Student: What is the target?

Tutor: A putative PIN-family toxin from a Meiothermus toxin-antitoxin system, possibly just one domain of it. The binder is a nanobody.

Student: Here are the sequences, each numbered consecutively, without antibody numbering.

Target: MRIVLDTNVFVSSLLSKPGSTTRRIRKAWEKGAFEVCTSEYQIEEIRRILNEKFRVLTTTSERAELIAEIRKACILIEPKQKRGLSKDEDDNPLLDLAVEAGAQYMVSGDEHVVSVKHKRLKILTPAQFLEQIKQSL

Starting binder: QVQLVESGGGLVRTGGSLRLSCAASGSGVILDSTKWYRQAPGLQREWIATIEADGSTKYASSVEGRFTGSRENEETVYLYLNNLEPEDTAVYYCEVRAYLTGRTYWGQGTQVTVSS

Computed backbone of the complex, before any changes:
């Protein structure tokens, strides 16, 4: 099963308390419950947010370890087509990634992203995704 | 549902100090930005401070130099009220943007009363 995690899901998995929804998703990923796809665009976005917005809440080694885990374990996809699936252009690179990767799910906490309709891609909140995979754990 | 809880209000004499707390209760929510407002009886709610996720701050001119905001951790922000005057008597509210969802939440407020 291939999925895409929204940038805020990755960031939240580092910052939130143990047992949170996004930490549980990350642990399931680390245990091999599903494959995560990413791009260089997303990796740089994650790095930027952690270093700029949340620098004071994390250590340099925690930030570096998350980036290293993503580079080691994620499937790197570089989208070749821009599809304009969302009116919010900031969402489009990640939506394009999910379609190019053939992902079954995209996971986002943002309700505006979850509202985007696509024939083959299902966009779920973190809680909905955990419920979706609960029977496979 | 996420609930914000303001606390730390109370009765204090002119020139006194209080520390207000804004915390996301029971949810594990990460605070993106936090704004503080206050409302005195019969007046409109006024913005007084903003604390951004990166710890940077802005203040209304009415409180600048006397009030200081800071982020304690991913769930909690403080507002330090110093050199309080009777005119600072109000209900103090925090408004937070949750990072993961982008949703905005308000607390129910905490009363600050400054006696002369």
């Amino acid at each position: 099963m291939r999925i895409v995690l929204d940038t805020n899901v990755f960031v939240s998995s580092l910052l939130s308390k143990p047992g949170s929804t996004t930490r549980r998703i990350r642990k399931a990923w680390e245990k091999g419950a599903f494959e995560v796809c990413t791009s260089e665009y997303q990796i740089e976005e994650i790095r930027r947010i952690l270093n700029e917005k949340f620098r004071v809440l994390t250590t340099t080694s925690e930030r570096a370890e998350l980036i290293a885990e993503i580079r080691k374990a994620c499937i790197l996809i570089e989208p070749k087509q821009k599809r304009g699936l969302s009116k919010d252009e900031d969402d489009n690179p990640l939506l394009d990634l999910a379609v190019e990767a053939g992902a079954q799910y995209m996971v986002s906490g943002d309700e505006h992203v979850v509202s985007v309709k696509h024939k083959r891609l299902k966009i779920l909140t973190p809680a909905q995704f955990l419920e979706q995979i609960k029977q496979s754990l | 549902q996420v609930q914000l809880v303001e606390s730390g209000g109370g009765l204090v004499r002119t020139g006194g100090s209080l520390r207000l707390s804004c915390a996301a209760s029971g949810s594990g929510v990460i605070l993106d930005s936090t704004k503080w407002y206050r409302q005195a009886p019969g007046l409109q709610r006024e913005w007084i401070a903003t604390i951004e996720a990166d710890g940077s701050t802005k203040y209304a001119s009415s409180v600048e130099g006397r009030f200081t905001g800071s982020r304690e951790n991913e769930e909690t922000v403080y507002l330090y009220l110093n050199n309080l005057e009777p005119e600072d008597t109000a209900v103090y509210y925090c408004e937070v943007r949750a990072y993961l969802t982008g949703r905005t939440y308000w607390g129910q407020g905490t009363q600050v009363t400054v006696s002369s």

Where do they meet?

Tutor: At a largely helical target surface, where V11, L15 and F54 lie among polar and charged residues such as N8, S16, K53 and E111. Every structure and binding effect here comes from computation, not measurement.

Student: Does Y99→K improve predicted binding?

Tutor: No, it makes it far worse. The CDR3 tyrosine rests against target N8, V11, K53 and F54; with lysine, no reliable pose emerges. A positive charge probably suits neither the nonpolar patch nor neighboring K53.

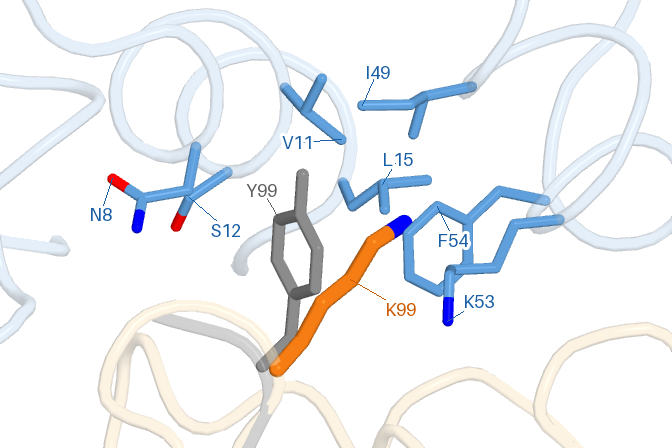
Y99→K overlaid on the earlier pose near target N8, V11, K53 and F54, with the old side chain gray, the new orange and target residues blue. These views use one predicted model apiece and draw its polar contacts as dashes; the discussion ignores those that don't recur across predictions.

Student: Is predicted binding lost with G102→K?

Tutor: No, it's gained. The CDR3 glycine has no lasting contact, whereas lysine reaches target D110 and forms a salt bridge, the likely benefit. This mutant becomes the current lead.

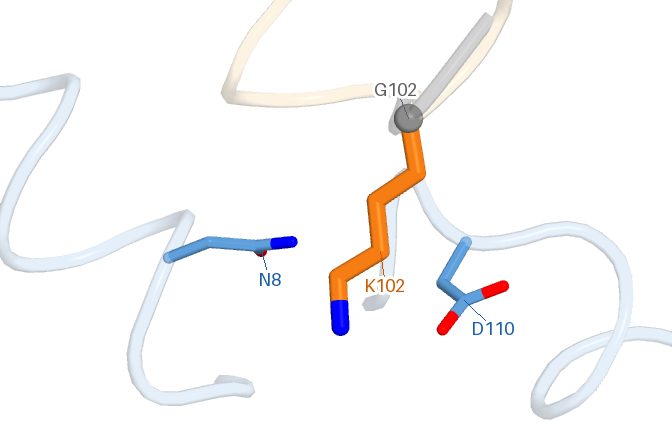
G102→K with target N8 and D110.

Student: Is G28→A + Y99→N + K102→L a weaker or stronger partner?

Tutor: Much weaker, the model suggests, with no dependable pose. CDR1's G28 only grazes target S16, but the other edits remove the aromatic ring and the charge pairing with D110. Their shares can't be separated.

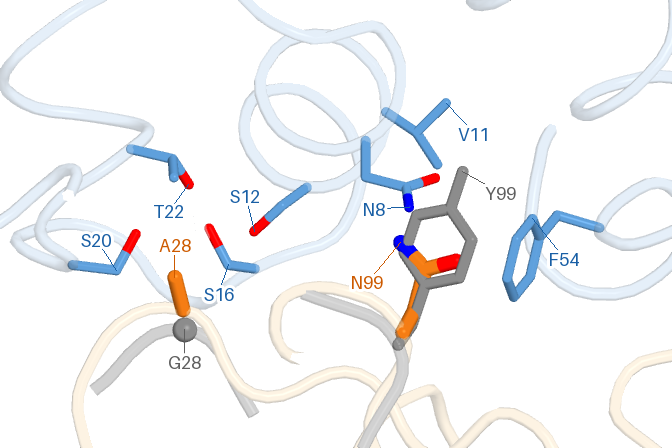
Y99→N and G28→A near target N8, V11, S16 and F54.

Student: What consequence does I30→W have?

Tutor: Predicted binding becomes much weaker. CDR1's isoleucine fits against target S12, L15, S16 and F54. Tryptophan hydrogen-bonds to S16 but loses S12, and binder A53 and D54 lose contact with target K53. Its bulk may shift the binder.

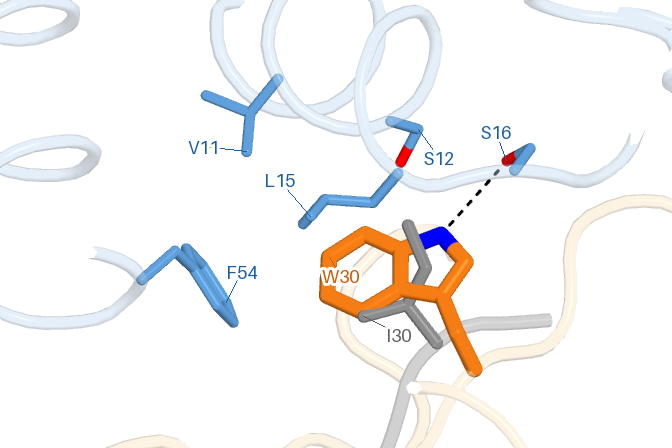
I30→W with target S12, L15, S16 and F54.

Student: Your verdict on Y99→V: tighter, looser or the same?

Tutor: Far looser, by prediction. Valine retains target N8 and F54 but misses V11 and K53, while binder I30 loses S12 and F54. It seems too short to replace the ring.

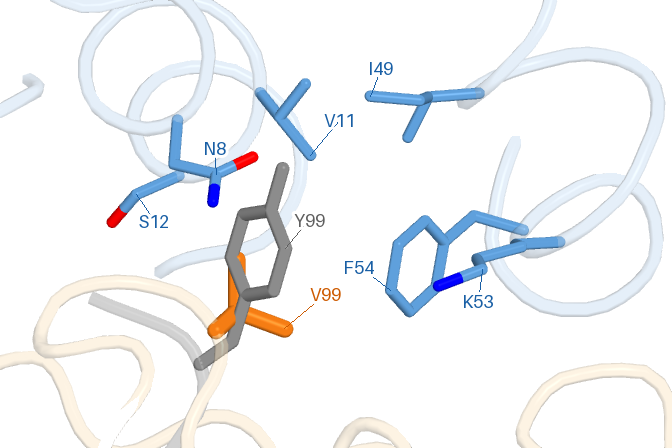
Y99→V with target N8, V11, K53 and F54.

Student: Does G28→R improve binding in the model?

Tutor: No, it worsens it. Where glycine skims target S16, arginine lies against K17, which loses its packing with binder E75. Repulsion between the positive charges is a plausible cause.

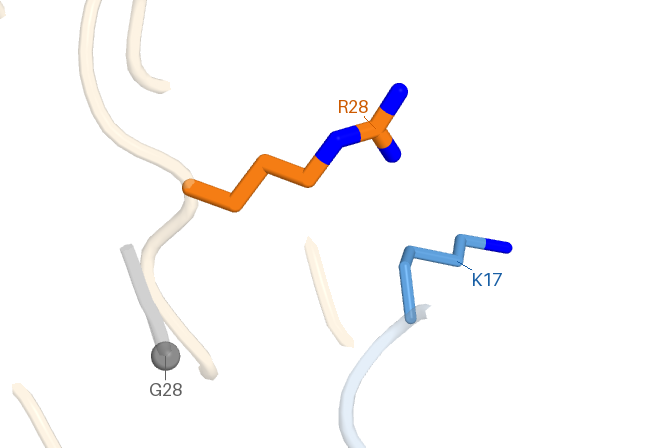
G28→R beside target K17, with the old binder overlaid on the new pose.

Student: Is binding lost with I30→L + A53→Y + T101→Y?

Tutor: Yes, it is predicted to decline sharply. Leucine keeps target L15 and F54 but drops S12 and S16. In CDR2, Y53 keeps target K53 but loses F54, and binder D54 loses its backbone hydrogen bond to K53. CDR3's Y101 packs against G109, which threonine only brushes. No edit can be blamed individually.

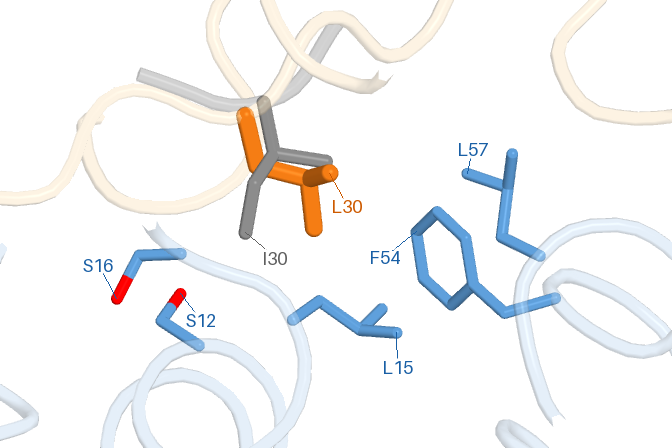
I30→L with target S12, L15, S16 and F54.

Student: Is Y99→T a weaker or stronger partner?

Tutor: Much weaker, in the model. Like valine, threonine keeps target N8 and F54 and loses V11 and K53. Its backbone bonds to N8, but binder L100's no longer does. A short branched side chain seems inadequate, polar or not.

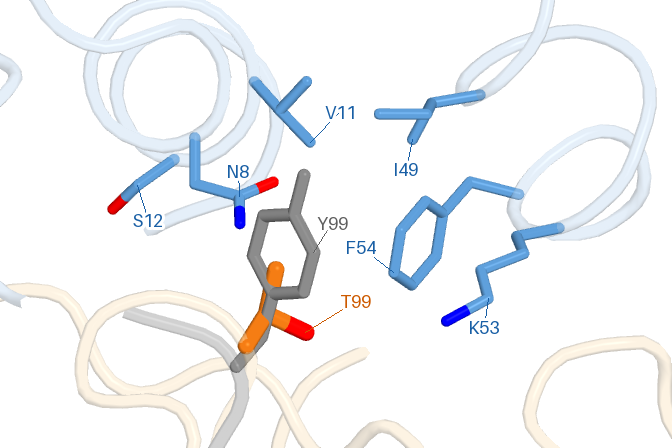
Y99→T with target N8, V11, K53 and F54.

Student: What does I30→A do?

Tutor: Computed binding becomes weaker. Of isoleucine's partners, alanine keeps only target L15, and binder L100 loses its hydrogen bond to N8. Given tryptophan's result too, the position seems to need intermediate size.

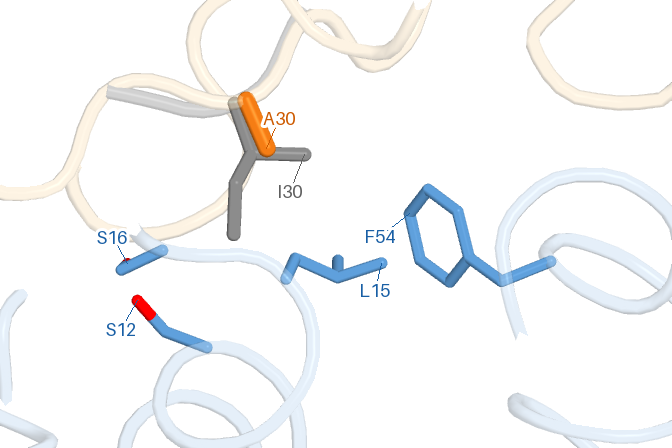
I30→A with target S12, L15, S16 and F54.

Student: And the verdict on D54→S?

Tutor: About the same predicted binding. This CDR2 residue stops packing against target K53, but their hydrogen bond survives. It joins two backbones, so the side chain probably matters little.

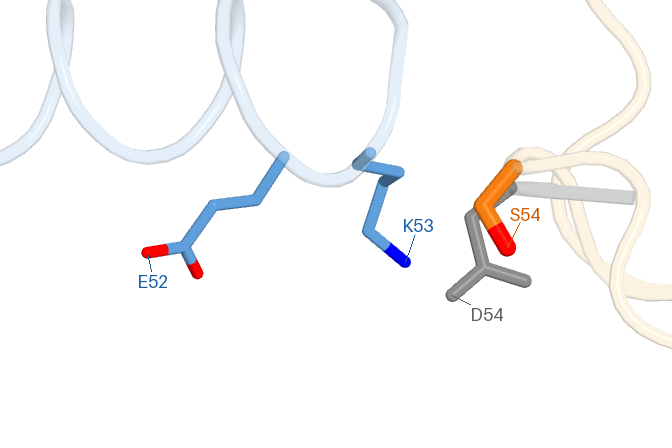
D54→S with target E52 and K53.

Student: Does G28→D improve predicted binding?

Tutor: Yes. Replacing glycine's glancing contact, aspartate hydrogen-bonds to target S16, S20 and T22 and to the backbone of T21 and T22. A short carboxylate seems well matched to these hydroxyls and backbone amides. This is now the current lead.

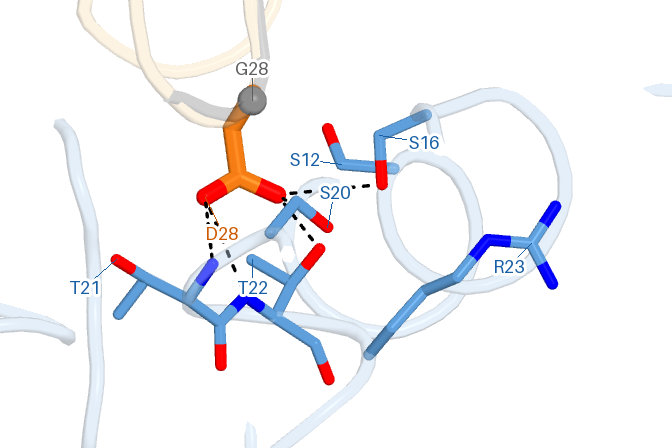
G28→D with target S16, S20, T21 and T22.

Student: Is binding lost with D54→S + A98→L + Y99→F?

Tutor: No, a gain is predicted, and all three edits enter the current lead. Position 54 hardly meets the target before or after, and CDR3's 98 has no stable contact either way. Phenylalanine keeps target N8, V11 and F54, trades K53 for I49, and bonds to N8 through its backbone. Dropping the hydroxyl may suit this nonpolar patch, but the edit isn't isolated.

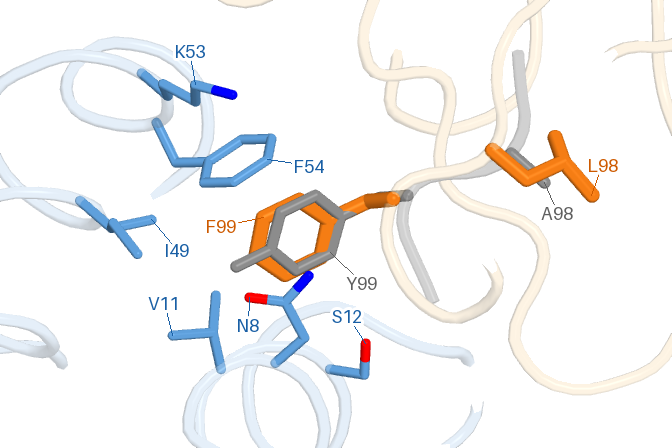
Y99→F and A98→L near target N8, V11, I49 and F54.

Student: Is L100→S a weaker or stronger partner?

Tutor: Weaker, as modelled. The CDR3 leucine nestles among target N8, V9, T22, G109 and P126. Serine makes only faint contacts, presumably leaving that space unfilled.

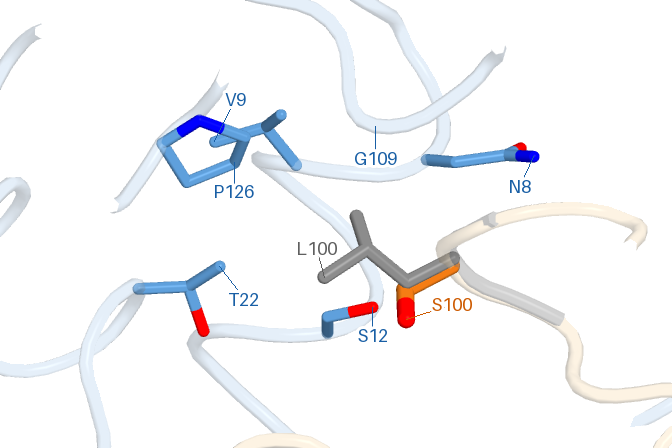
L100→S with target N8, V9, T22, G109 and P126.

Student: What consequence does R103→T have?

Tutor: Essentially none; predicted binding holds. CDR3 gives up its salt bridge to target E111, and threonine finds no steady partner, so that bridge seems dispensable.

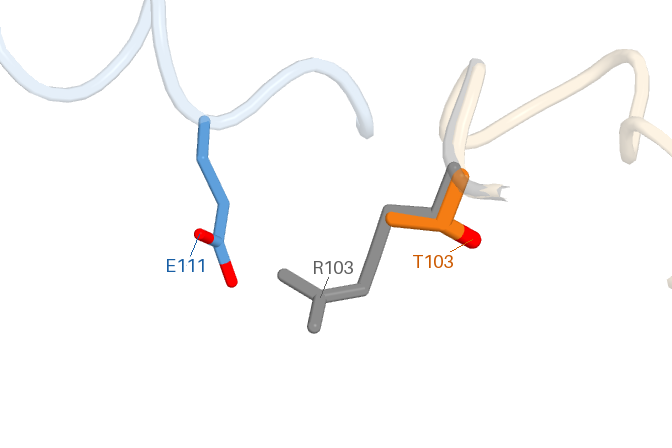
R103→T with target E111.

Student: R103→E, then: tighter, looser or the same?

Tutor: Much the same, by prediction, although the salt bridge gives way to a like charge near target E111. The contacts don't explain this tolerance; water may screen the charges.

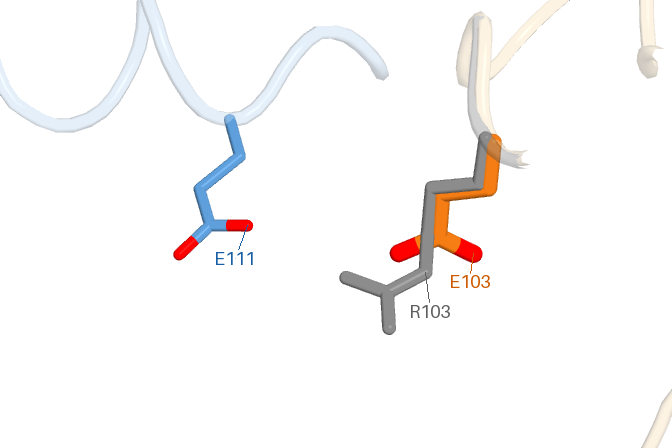
R103→E with target E111.

Student: Does S27→Q + D32→G + F99→D improve binding?

Tutor: No, it is predicted to worsen. In CDR1, glutamine preserves serine's hydrogen bonds to target T21, while glycine removes D32's salt bridge to K53. D99 pairs with K53 instead but loses packing on N8, V11 and I49, and binder K102 loses its bridge to D110. Losing the ring may contribute, though the edits are confounded.

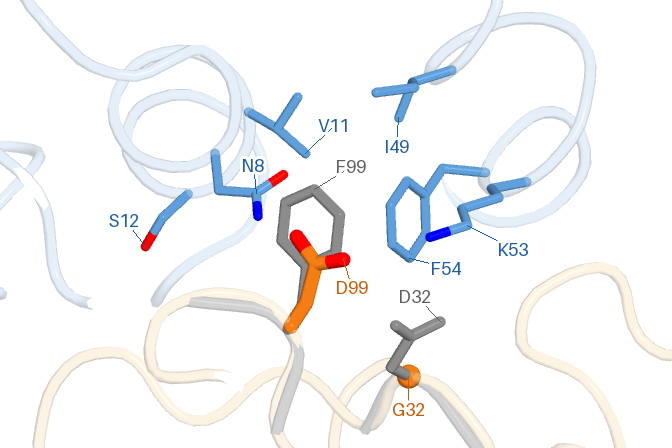
F99→D and D32→G near target V11, I49, K53 and F54.

Student: Which design is best overall?

Tutor: The one carrying G28→D + D54→S + A98→L + Y99→F + G102→K. Its modelled interface is confident, and its predicted binding far exceeds the start's.

Final binder: QVQLVESGGGLVRTGGSLRLSCAASGSDVILDSTKWYRQAPGLQREWIATIEASGSTKYASSVEGRFTGSRENEETVYLYLNNLEPEDTAVYYCEVRLFLTKRTYWGQGTQVTVSS

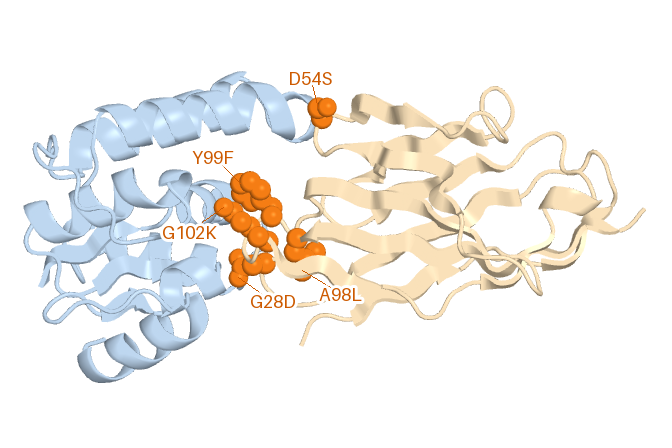
The final complex, target pale blue and binder pale orange, with side chains that differ from the start as orange spheres.

Student: What does this target want from a binder?

Tutor: The predictions favor a nonpolar core: an aromatic ring at binder 99 against target V11 and F54, isoleucine at 30 against L15 and F54, and leucine at 100 between V9 and P126. Around it, they favor aspartate at 28 for the target's S16, S20, T21 and T22, and lysine at 102 for D110. Binder positions 54 and 103 tolerate the substitutions tried. They disfavor small or charged residues at 99, a much larger or smaller one at 30, serine at 100, and arginine at 28 beside target K17.